Engineer: The target is a LysR family transcriptional regulator from Lactobacillus.

Target sequence: MNFKQLNYFLVVAEEGQITSAAKRLFVGQPALSYQLKQLEEELGAKLFIRQPYGIELTEAGKKLRDYAGQILTLAKNVQTEITELDRGDSFCGHDRHGRRGSGQSQRDRDQ

Starting nanobody, numbered sequentially along its chain: QVQLQESGGGLVQAGGSLRLSCAASGNISRYDAMGWYRQAPGKEREFVAAILIVNVTHYADSVKGRFTISRDNAKNTVYLQMNSLKPEDTAVYYCASGRGGYWGQGTQVTVSS

Modelled complex:
């Protein structure tokens, strides 16, 4: 299970169609479908139900949607916070660390 | 609604480098992917590169190893570093958002031999 698969899953869940999700993700439909199948195999559960009008989530899919959103948010926040520390340290001092200003100014709070 | 503004295009000799920038306005959701397409005269628009919410990247085979997509979340800006440019890379380069399907106006890149 990886961030690419979780991102693919969430976009498919929101769009309700593989075609529009593939366009939104800048990826081909076969590659998108393959990654979602790999995710289902790893979790041991189907995440989607195919319908004539599109795709719906299974109960497992609904549970994954909630967790995947939190996982990706935390991953984005960590990347942002580490980038902010490095940029601050690089430009502000003769030492690369110890600057208090970088530690509390979390510009991208969790919201 | 997202507005996209490209910059950094120009004329460069084969083997040279350019860096394109795409400044996005408005809030981009955490699920948005950002990408670059290009269109040469008389050809269909083709995918170049994309970057997802946690910096997962995709590249067209024709640019792998030469082009690098990146983003600065603090500036809400996406970059395309283009190295080892070839005349075949000559095109108008468009920035695009995944969500909403927004496009920039394009920036011309011309690679001379």
């Amino acid at each position: 299970m990886n961030f690419k698969q979780l991102n693919y899953f969430l976009v498919v869940a929101e769009e309700g169609q593989i075609t529009s999700a593939a366009k939104r993700l800048f990826v081909g439909q076969p590659a998108l479908s393959y990654q979602l199948k790999q995710l289902e195999e790893e979790l041991g559960a189907k995440l989607f139900i195919r319908q004539p009008y599109g795709i719906e989530l299974t109960e497992a899919g609904k549970k994954l949607r909630d967790y995947a959103g939190q996982i990706l948010t935390l991953a984005k926040n960590v990347q942002t916070e580490i980038t902010e520390l490095d940029r601050g340290d690089s430009f502000c001092g003769h030492d690369r660390h110890g600057r208090r200003g970088s530690g509390q100014s979390q510009r991208d709070r969790d919201q | 609604q997202v507005q996209l503004q490209e910059s950094g295009g120009g004329l460069v000799q084969a083997g040279g480098s350019l860096r394109l920038s795409c400044a996005a306005s408005g809030n981009i959701s955490r699920y948005d992917a950002m990408g670059w397409y290009r269109q040469a005269p008389g050809k269909e628009r083709e995918f170049v590169a994309a970057i997802l919410i946690v910096n997962v990247t995709h590249y067209a085979d024709s640019v792998k190893g030469r082009f690098t997509i990146s983003r600065d979340n603090a500036k809400n800006t996406v970059y395309l570093q283009m190295n080892s440019l070839k005349p075949e890379d000559t095109a108008v380069y468009y920035c695009a958002s995944g969500r909403g399907g927004y496009w920039g106006q394009g920036t011309q890149v011309t690679v001379s031999s």

Analyst: All structures and binding effects here are model predictions, and experiments might show something different.

Engineer: The first variant is A33F+V54A. The binder's A33, in CDR1, rests against target F26. Its V54, in CDR2, touches target F3, A75 and K76 and makes a backbone hydrogen bond to Q79. In which direction does the pair push predicted binding?

Analyst: Upward, and it becomes the current lead. F33 leaves target F26 for V11 and L25, nonpolar partners that plausibly suit its ring. A54 keeps only the F3 contact and the Q79 bond. Binder D32 gains a salt bridge to target K76, and binder I53 lets go of K76 while gaining a backbone hydrogen bond to target N7. Neither replacement can be credited alone.

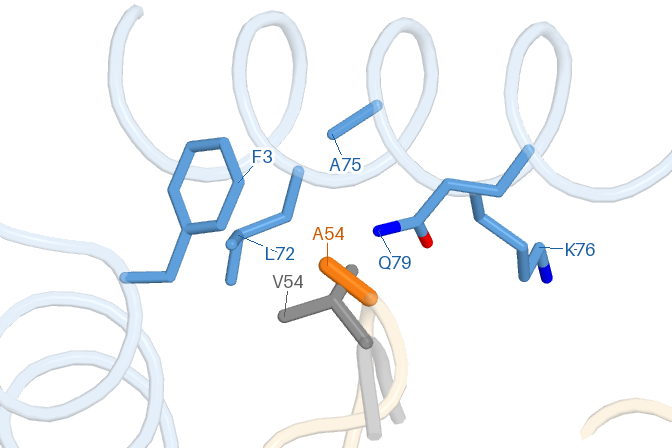
V54A near target F3, A75, K76 and Q79, with the old side chain gray, the new one orange and target residues blue. Throughout, dashed lines are the polar contacts of just the one model drawn; the text follows the consensus of the predictions, so the two can differ.

Engineer: In that lead, Y59 in CDR2 has no lasting contact, and R99 in CDR3 forms a salt bridge with target E14. How does Y59F+R99S change affinity?

Analyst: The prediction is that it raises it, so both replacements carry forward. S99 trades the salt bridge for a hydrogen bond to target R24, while F59 stays off the target. The E14 pairing appears dispensable, perhaps because exposed salt bridges often contribute little.

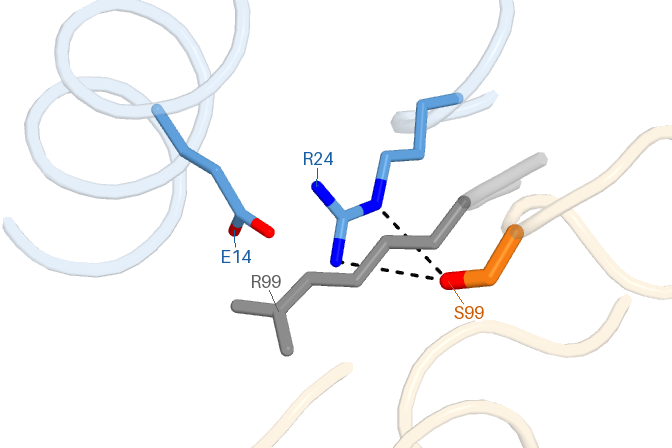
R99S beside target E14 and R24.

Engineer: Binder F33 now lies against target V11, R24 and L25. I53 has its N7 bond and touches target L72, and S97 in CDR3 grazes target F26. Is F33D+I53L+S97L a stronger binder than the current lead?

Analyst: No, it is predicted to be far weaker, with no reliable placement on the target. Putting a carboxylate against nonpolar V11 and L25 is a plausible cost, though the other replacements may contribute.

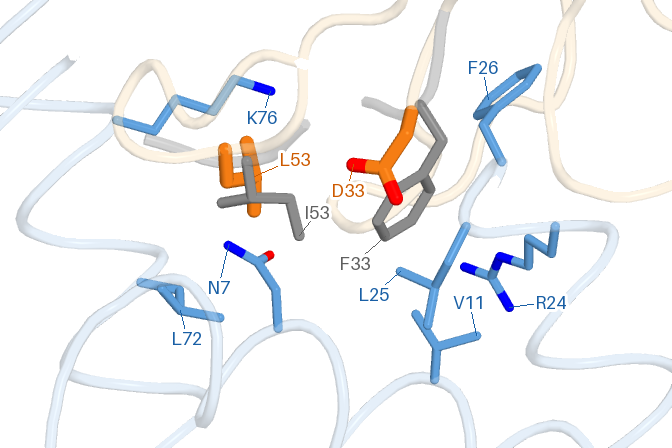
F33D and I53L with target N7, V11, R24, L25, F26, L72 and K76.

Engineer: In CDR3, A96 brushes target F26, and G98 brushes target R24 and F26. Is A96W+G98P worse at binding than the current lead?

Analyst: Yes, much worse in the prediction, and its position on the target is uncertain. Tryptophan adds considerable bulk and proline restricts the backbone, so either might distort the loop.

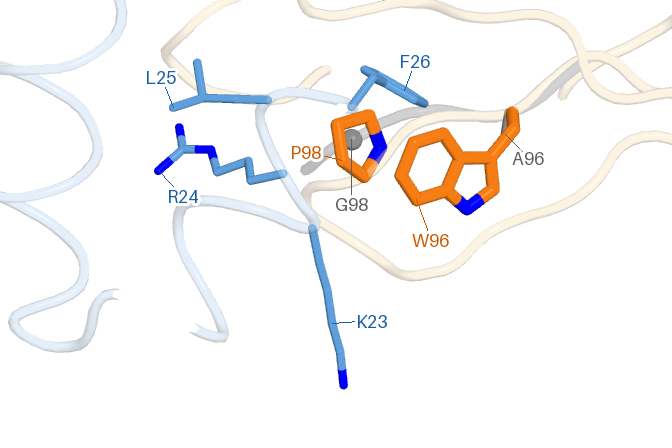
G98P and A96W overlaid on the earlier design's pose, near target K23, R24, L25 and F26.

Engineer: R30 and Y31 in CDR1 make no persistent contact in the lead, while S99 hydrogen-bonds to target R24. Which way does R30I+Y31L+S99K push binding?

Analyst: Upward, by the prediction, making this the current lead. I30 and L31 also lack lasting contacts. K99 lies against target R24, which brings two positive charges close together. Contact along the lysine's hydrocarbon stem might offset that, but the contacts don't really explain the gain.

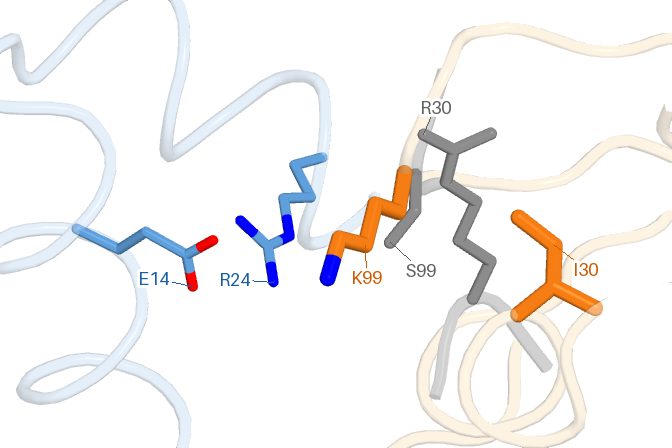
S99K and R30I, shown with target E14 and R24.

Engineer: Binder D32 pairs with target K76, I53 meets target N7 and L72, and A54 meets target F3 and Q79. How does D32P+I53Y+A54Y change affinity?

Analyst: It is expected to lower it sharply, and no dependable binding pose emerges. Proline cannot form the salt bridge, and adjacent tyrosines may crowd the stretch of CDR2 whose backbone bonds to the target.

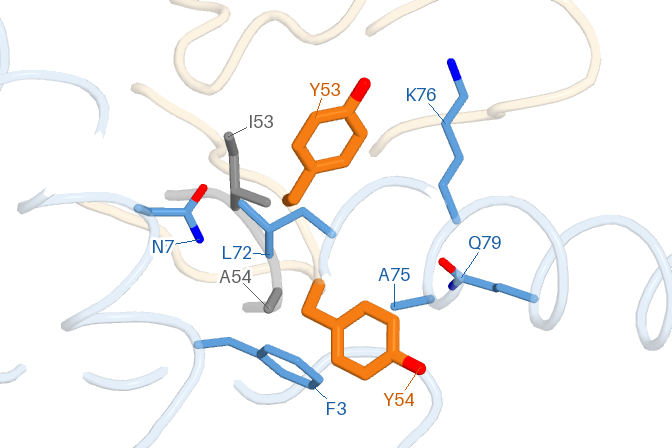
A54Y and I53Y among target F3, N7, L72, A75, K76 and Q79.

Engineer: Take F33W+N55L. F33 covers target V11, R24 and L25, and N55 in CDR2 only skims target Q79. Is this a stronger binder?

Analyst: No, the model makes it far weaker and cannot place it with confidence. Tryptophan may be too large for the space phenylalanine occupies. Losing asparagine could also disturb the CDR2 turn.

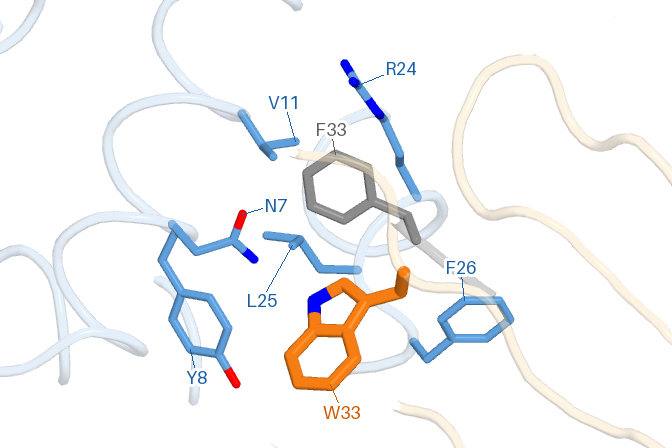
F33W with target N7, Y8, V11, R24, L25 and F26.

Engineer: G35 in CDR1, along with S97 and G98 in CDR3, lightly touches target F26, and G98 also skims target R24. Is G35A+S97D+G98T worse than the current lead?

Analyst: Yes, it is predicted to be worse. A35 and T98 press against F26, T98 hydrogen-bonds to R24, and binder K99 gains a salt bridge with target E14. D97 has no stable partner. Meanwhile, binder F33 loses target R24 and L25, which suggests that the new contacts displace more valuable ones.

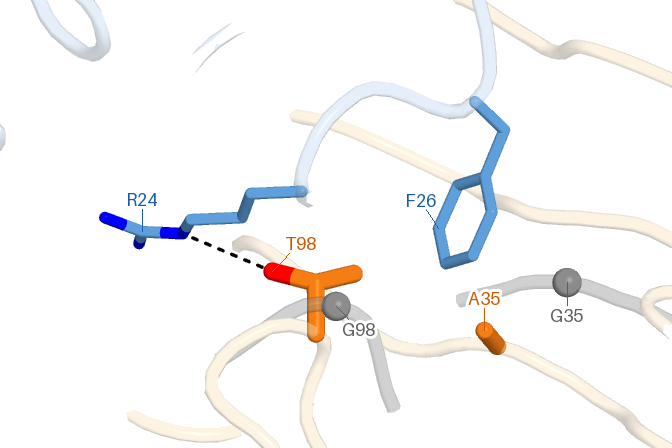
G98T and G35A beside target R24 and F26.

Engineer: In CDR2, L52 sits against target N7 and L25, and A54 meets target F3 and Q79. G35 has its faint contact with target F26. In which direction does G35K+L52I+A54V push binding?

Analyst: Steeply downward in the prediction, without a trustworthy pose. The starting design accommodates V54, so suspicion falls more on a long, charged lysine in glycine's place, or on isoleucine branching closer to the backbone than leucine.

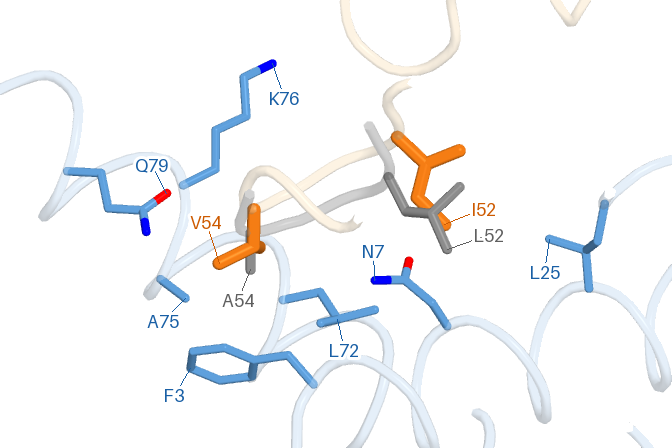
A54V and L52I with target F3, N7, L25, L72, A75, K76 and Q79.

Engineer: F33A+N55D+K99G changes the ring on target V11, R24 and L25, the asparagine near target Q79, and the lysine against R24. What does it do to affinity?

Analyst: Predicted affinity falls a long way, and the binding pose is unresolved. Alanine and glycine remove most of the side-chain surface facing the R24 region, which probably matters. The role of D55 is unclear.

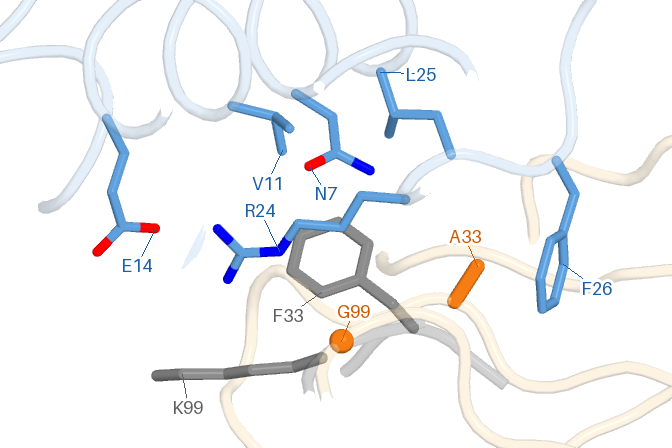
F33A and K99G with target N7, V11, E14, R24, L25 and F26.

Engineer: F33Y+G98A adds a hydroxyl to the ring on target V11, R24 and L25, and a methyl where G98 grazes target R24 and F26. Is it stronger than the current lead?

Analyst: No, it is computed to be far weaker. Y33 keeps V11 and L25 but loses R24, while A98 settles against R24 and F26. The hydroxyl may be awkward to bury, or the loop may need glycine's flexibility. These modest contact changes don't account for so large a drop.

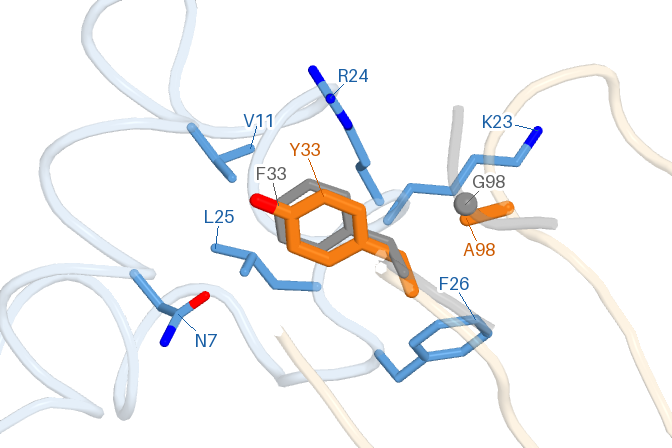
F33Y and G98A with target N7, V11, K23, R24, L25 and F26.

Engineer: With F33 on target V11, R24 and L25, I53 at target N7 and L72, and N55 just reaching target Q79, is F33A+I53F+N55G a worse binder?

Analyst: Yes, far worse by prediction, and the nanobody shifts. A33 touches target L25 and F26, F53 touches L72 and K76 without the N7 bond, and G55 loses contact. Binder D32 switches from target K76 to R24, and A54 loses its Q79 bond. Binder L31 and L52 pick up target L10 and Y8, respectively, but apparently cannot make up for the lost anchors.

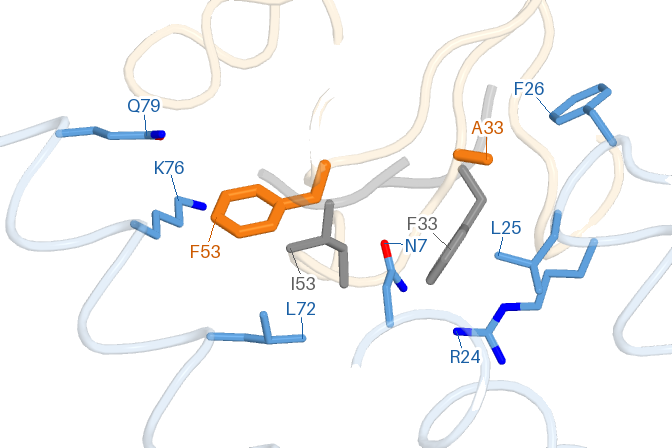
F33A and I53F with target N7, R24, L25, F26, L72, K76 and Q79.

Engineer: A50 in CDR2 rests on target F26, L52 on target N7 and L25, and G98 brushes target R24 and F26. Which way does A50G+L52I+G98V move binding?

Analyst: Far downward, the model predicts, with no convincing placement. Glycine removes the methyl that meets F26, while isoleucine and valine add branching next to the backbone. Any of these could spoil the fit around L25 and F26.

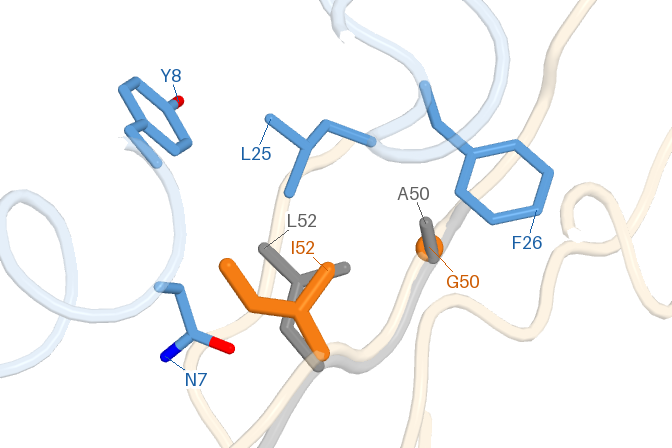
L52I and A50G superimposed on the earlier design's pose, with target N7, Y8, L25 and F26.

Engineer: How does F33L+A54E+N55H change affinity? The old residues touch target V11, R24 and L25 from position 33, F3 and Q79 from 54, and, faintly, Q79 from 55.

Analyst: It is expected to lower it greatly, leaving the pose uncertain. Leucine is nonpolar but lacks phenylalanine's broad, flat face, and glutamate brings a charge beside the target's F3 ring. Both are plausible costs, and neither is isolated.

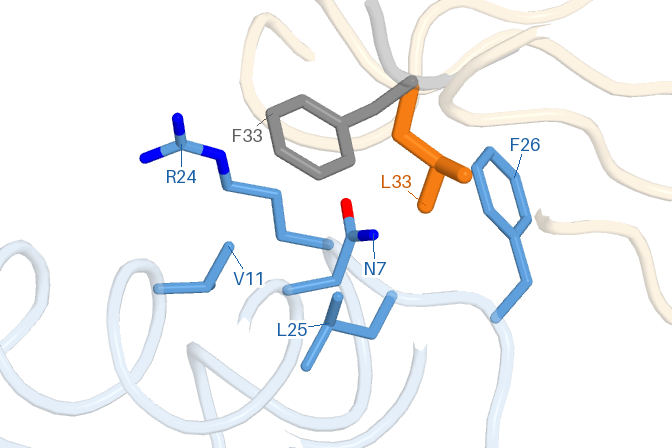
F33L overlaid on the earlier design's pose, with target N7, V11, R24, L25 and F26.

Engineer: D32 pairs with target K76, A54 meets target F3 and Q79, and K99 lies along target R24. Is D32N+A54S+K99R stronger than the current lead?

Analyst: No, it is predicted to be much weaker and has no reliable pose. Neutral asparagine cannot keep the salt bridge, and serine is a more polar neighbor for F3. R99 is compatible with a bound pose in the starting design, so it seems a less likely cause.

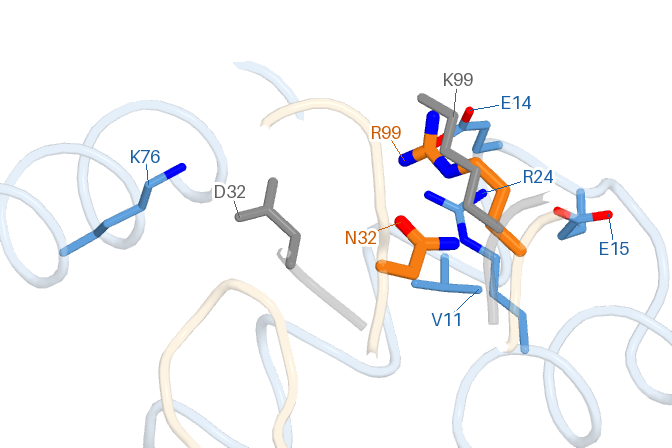
K99R and D32N laid over the earlier design's pose, with target V11, E14, E15, R24 and K76.

Engineer: L52 touches target N7 and L25, while I53 bonds to N7 through its backbone and leans on target L72. Is L52I+I53D worse at binding?

Analyst: Yes, the prediction is far worse, again without a credible placement. Aspartate is a poor partner for nonpolar L72. L52I also keeps appearing in variants that lose their pose, although always with other replacements.

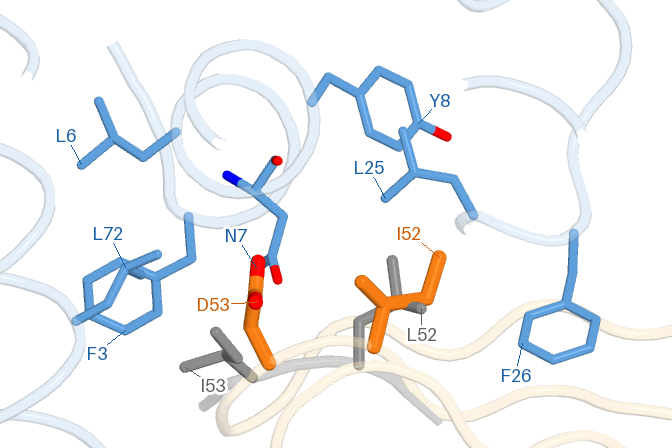
L52I and I53D superimposed on the earlier design's pose, with target F3, L6, N7, Y8, L25, F26 and L72.

Engineer: N55 only skims target Q79, and S97 only skims target F26. In which direction does N55S+S97L push binding?

Analyst: Downward, according to the model. Both new residues keep those faint contacts, but CDR1 changes partners. L31 gains a backbone hydrogen bond to target R24, F33 trades R24 for target F26, and D32 loses its salt bridge to target K76. These peripheral positions may act indirectly, by shaping the loops.

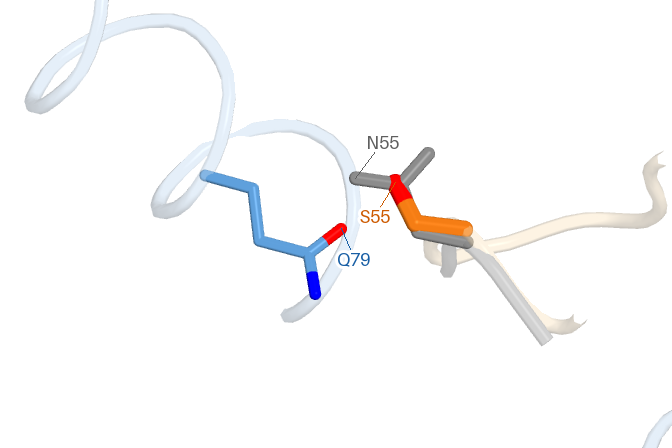
N55S beside target Q79.

Engineer: V56 in CDR2 touches target F3 and K4. F33 covers target V11, R24 and L25, and K99 also meets R24. How does F33A+V56I+K99Y change affinity?

Analyst: It lowers predicted affinity substantially, and the pose moves. I56 and Y99 keep their predecessors' partners, but A33 touches target L25 and F26. Binder I30 and L31 gain target K76 and L10, respectively, D32 swaps K76 for R24, and I53 loses its N7 bond. This resembles the shift with F33A+I53F+N55G, suggesting that the F33 ring helps hold the nanobody in position.

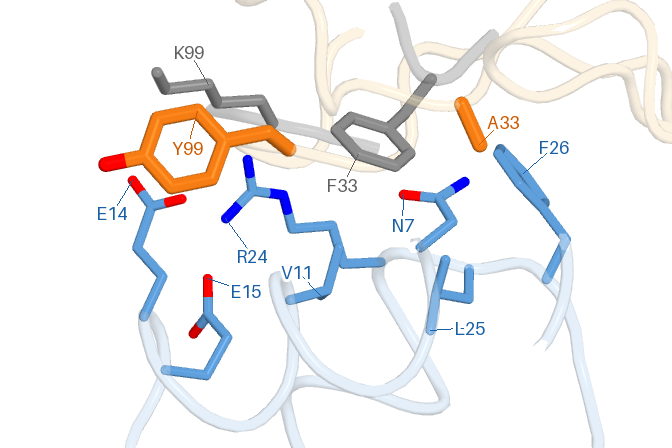
F33A and K99Y with target N7, V11, E14, E15, R24, L25 and F26.

Engineer: M34 in CDR1 grazes target F26, A50 rests on it, and L52 touches target N7 and L25. Is M34L+A50L+L52I stronger than the current lead?

Analyst: No, it is predicted to be far weaker, with no settled pose. Leucine at 50 may crowd F26, and M34L could alter the core beneath CDR1. L52I again prevents a clean attribution.

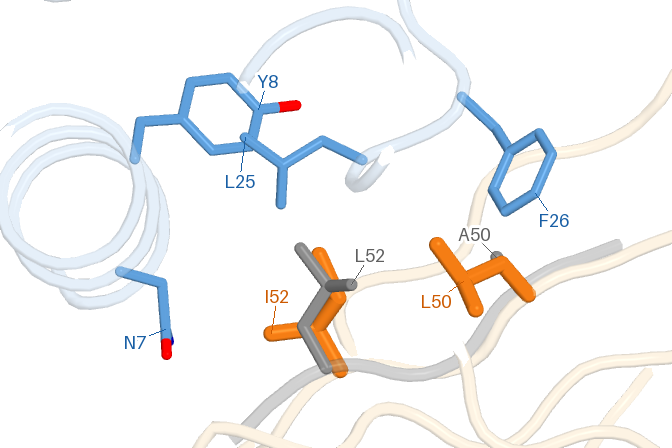
L52I and A50L with target N7, Y8, L25 and F26.

Engineer: Which design is best overall?

Analyst: The current lead, which carries R30I+Y31L+A33F+V54A+Y59F+R99K relative to the start. It is predicted to bind far better than the starting nanobody, and its interface is modelled with confidence.

Final sequence: QVQLQESGGGLVQAGGSLRLSCAASGNISILDFMGWYRQAPGKEREFVAAILIANVTHFADSVKGRFTISRDNAKNTVYLQMNSLKPEDTAVYYCASGKGGYWGQGTQVTVSS

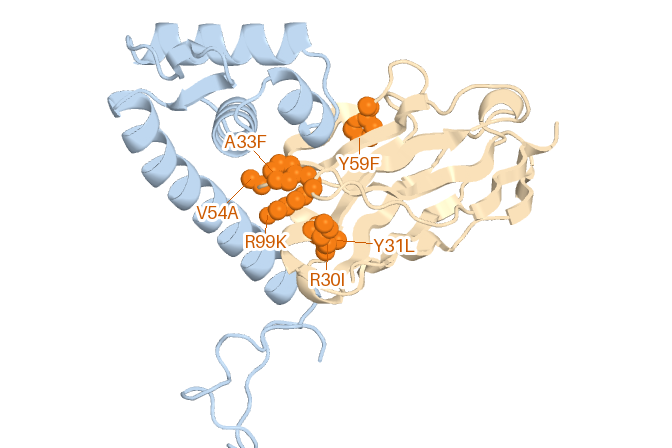
The final complex, with the target pale blue, the binder pale orange, and side chains that differ from the start as orange spheres.

Engineer: What does this target want from a binder?

Analyst: The predictions favor a close nonpolar fit around target V11, L25 and F26. Binder F33 covers the first two, while a small A50 and framework Y37 and F47 surround F26. In CDR2, they favor L52 against target N7 and L25, I53 against L72, a compact A54 by F3, and V56 against F3 and K4.

The favored polar anchors are backbone hydrogen bonds from binder I53 and A54 to target N7 and Q79, a hydrogen bond from binder H58 to target Y8, and salt bridges from binder D32 and D72 to target K76 and R87. Position 99 seems more flexible, with lysine accepted beside target R24.

The predictions discourage replacing F33, swapping L52 for isoleucine, removing D32's charge, putting charged or aromatic side chains at 53 or 54, and enlarging G35 or G98. Every variant changes several residues, so these preferences are inferences from combinations. Extra contacts repeatedly fail to help when they come at the expense of the F33 fit or the polar anchors.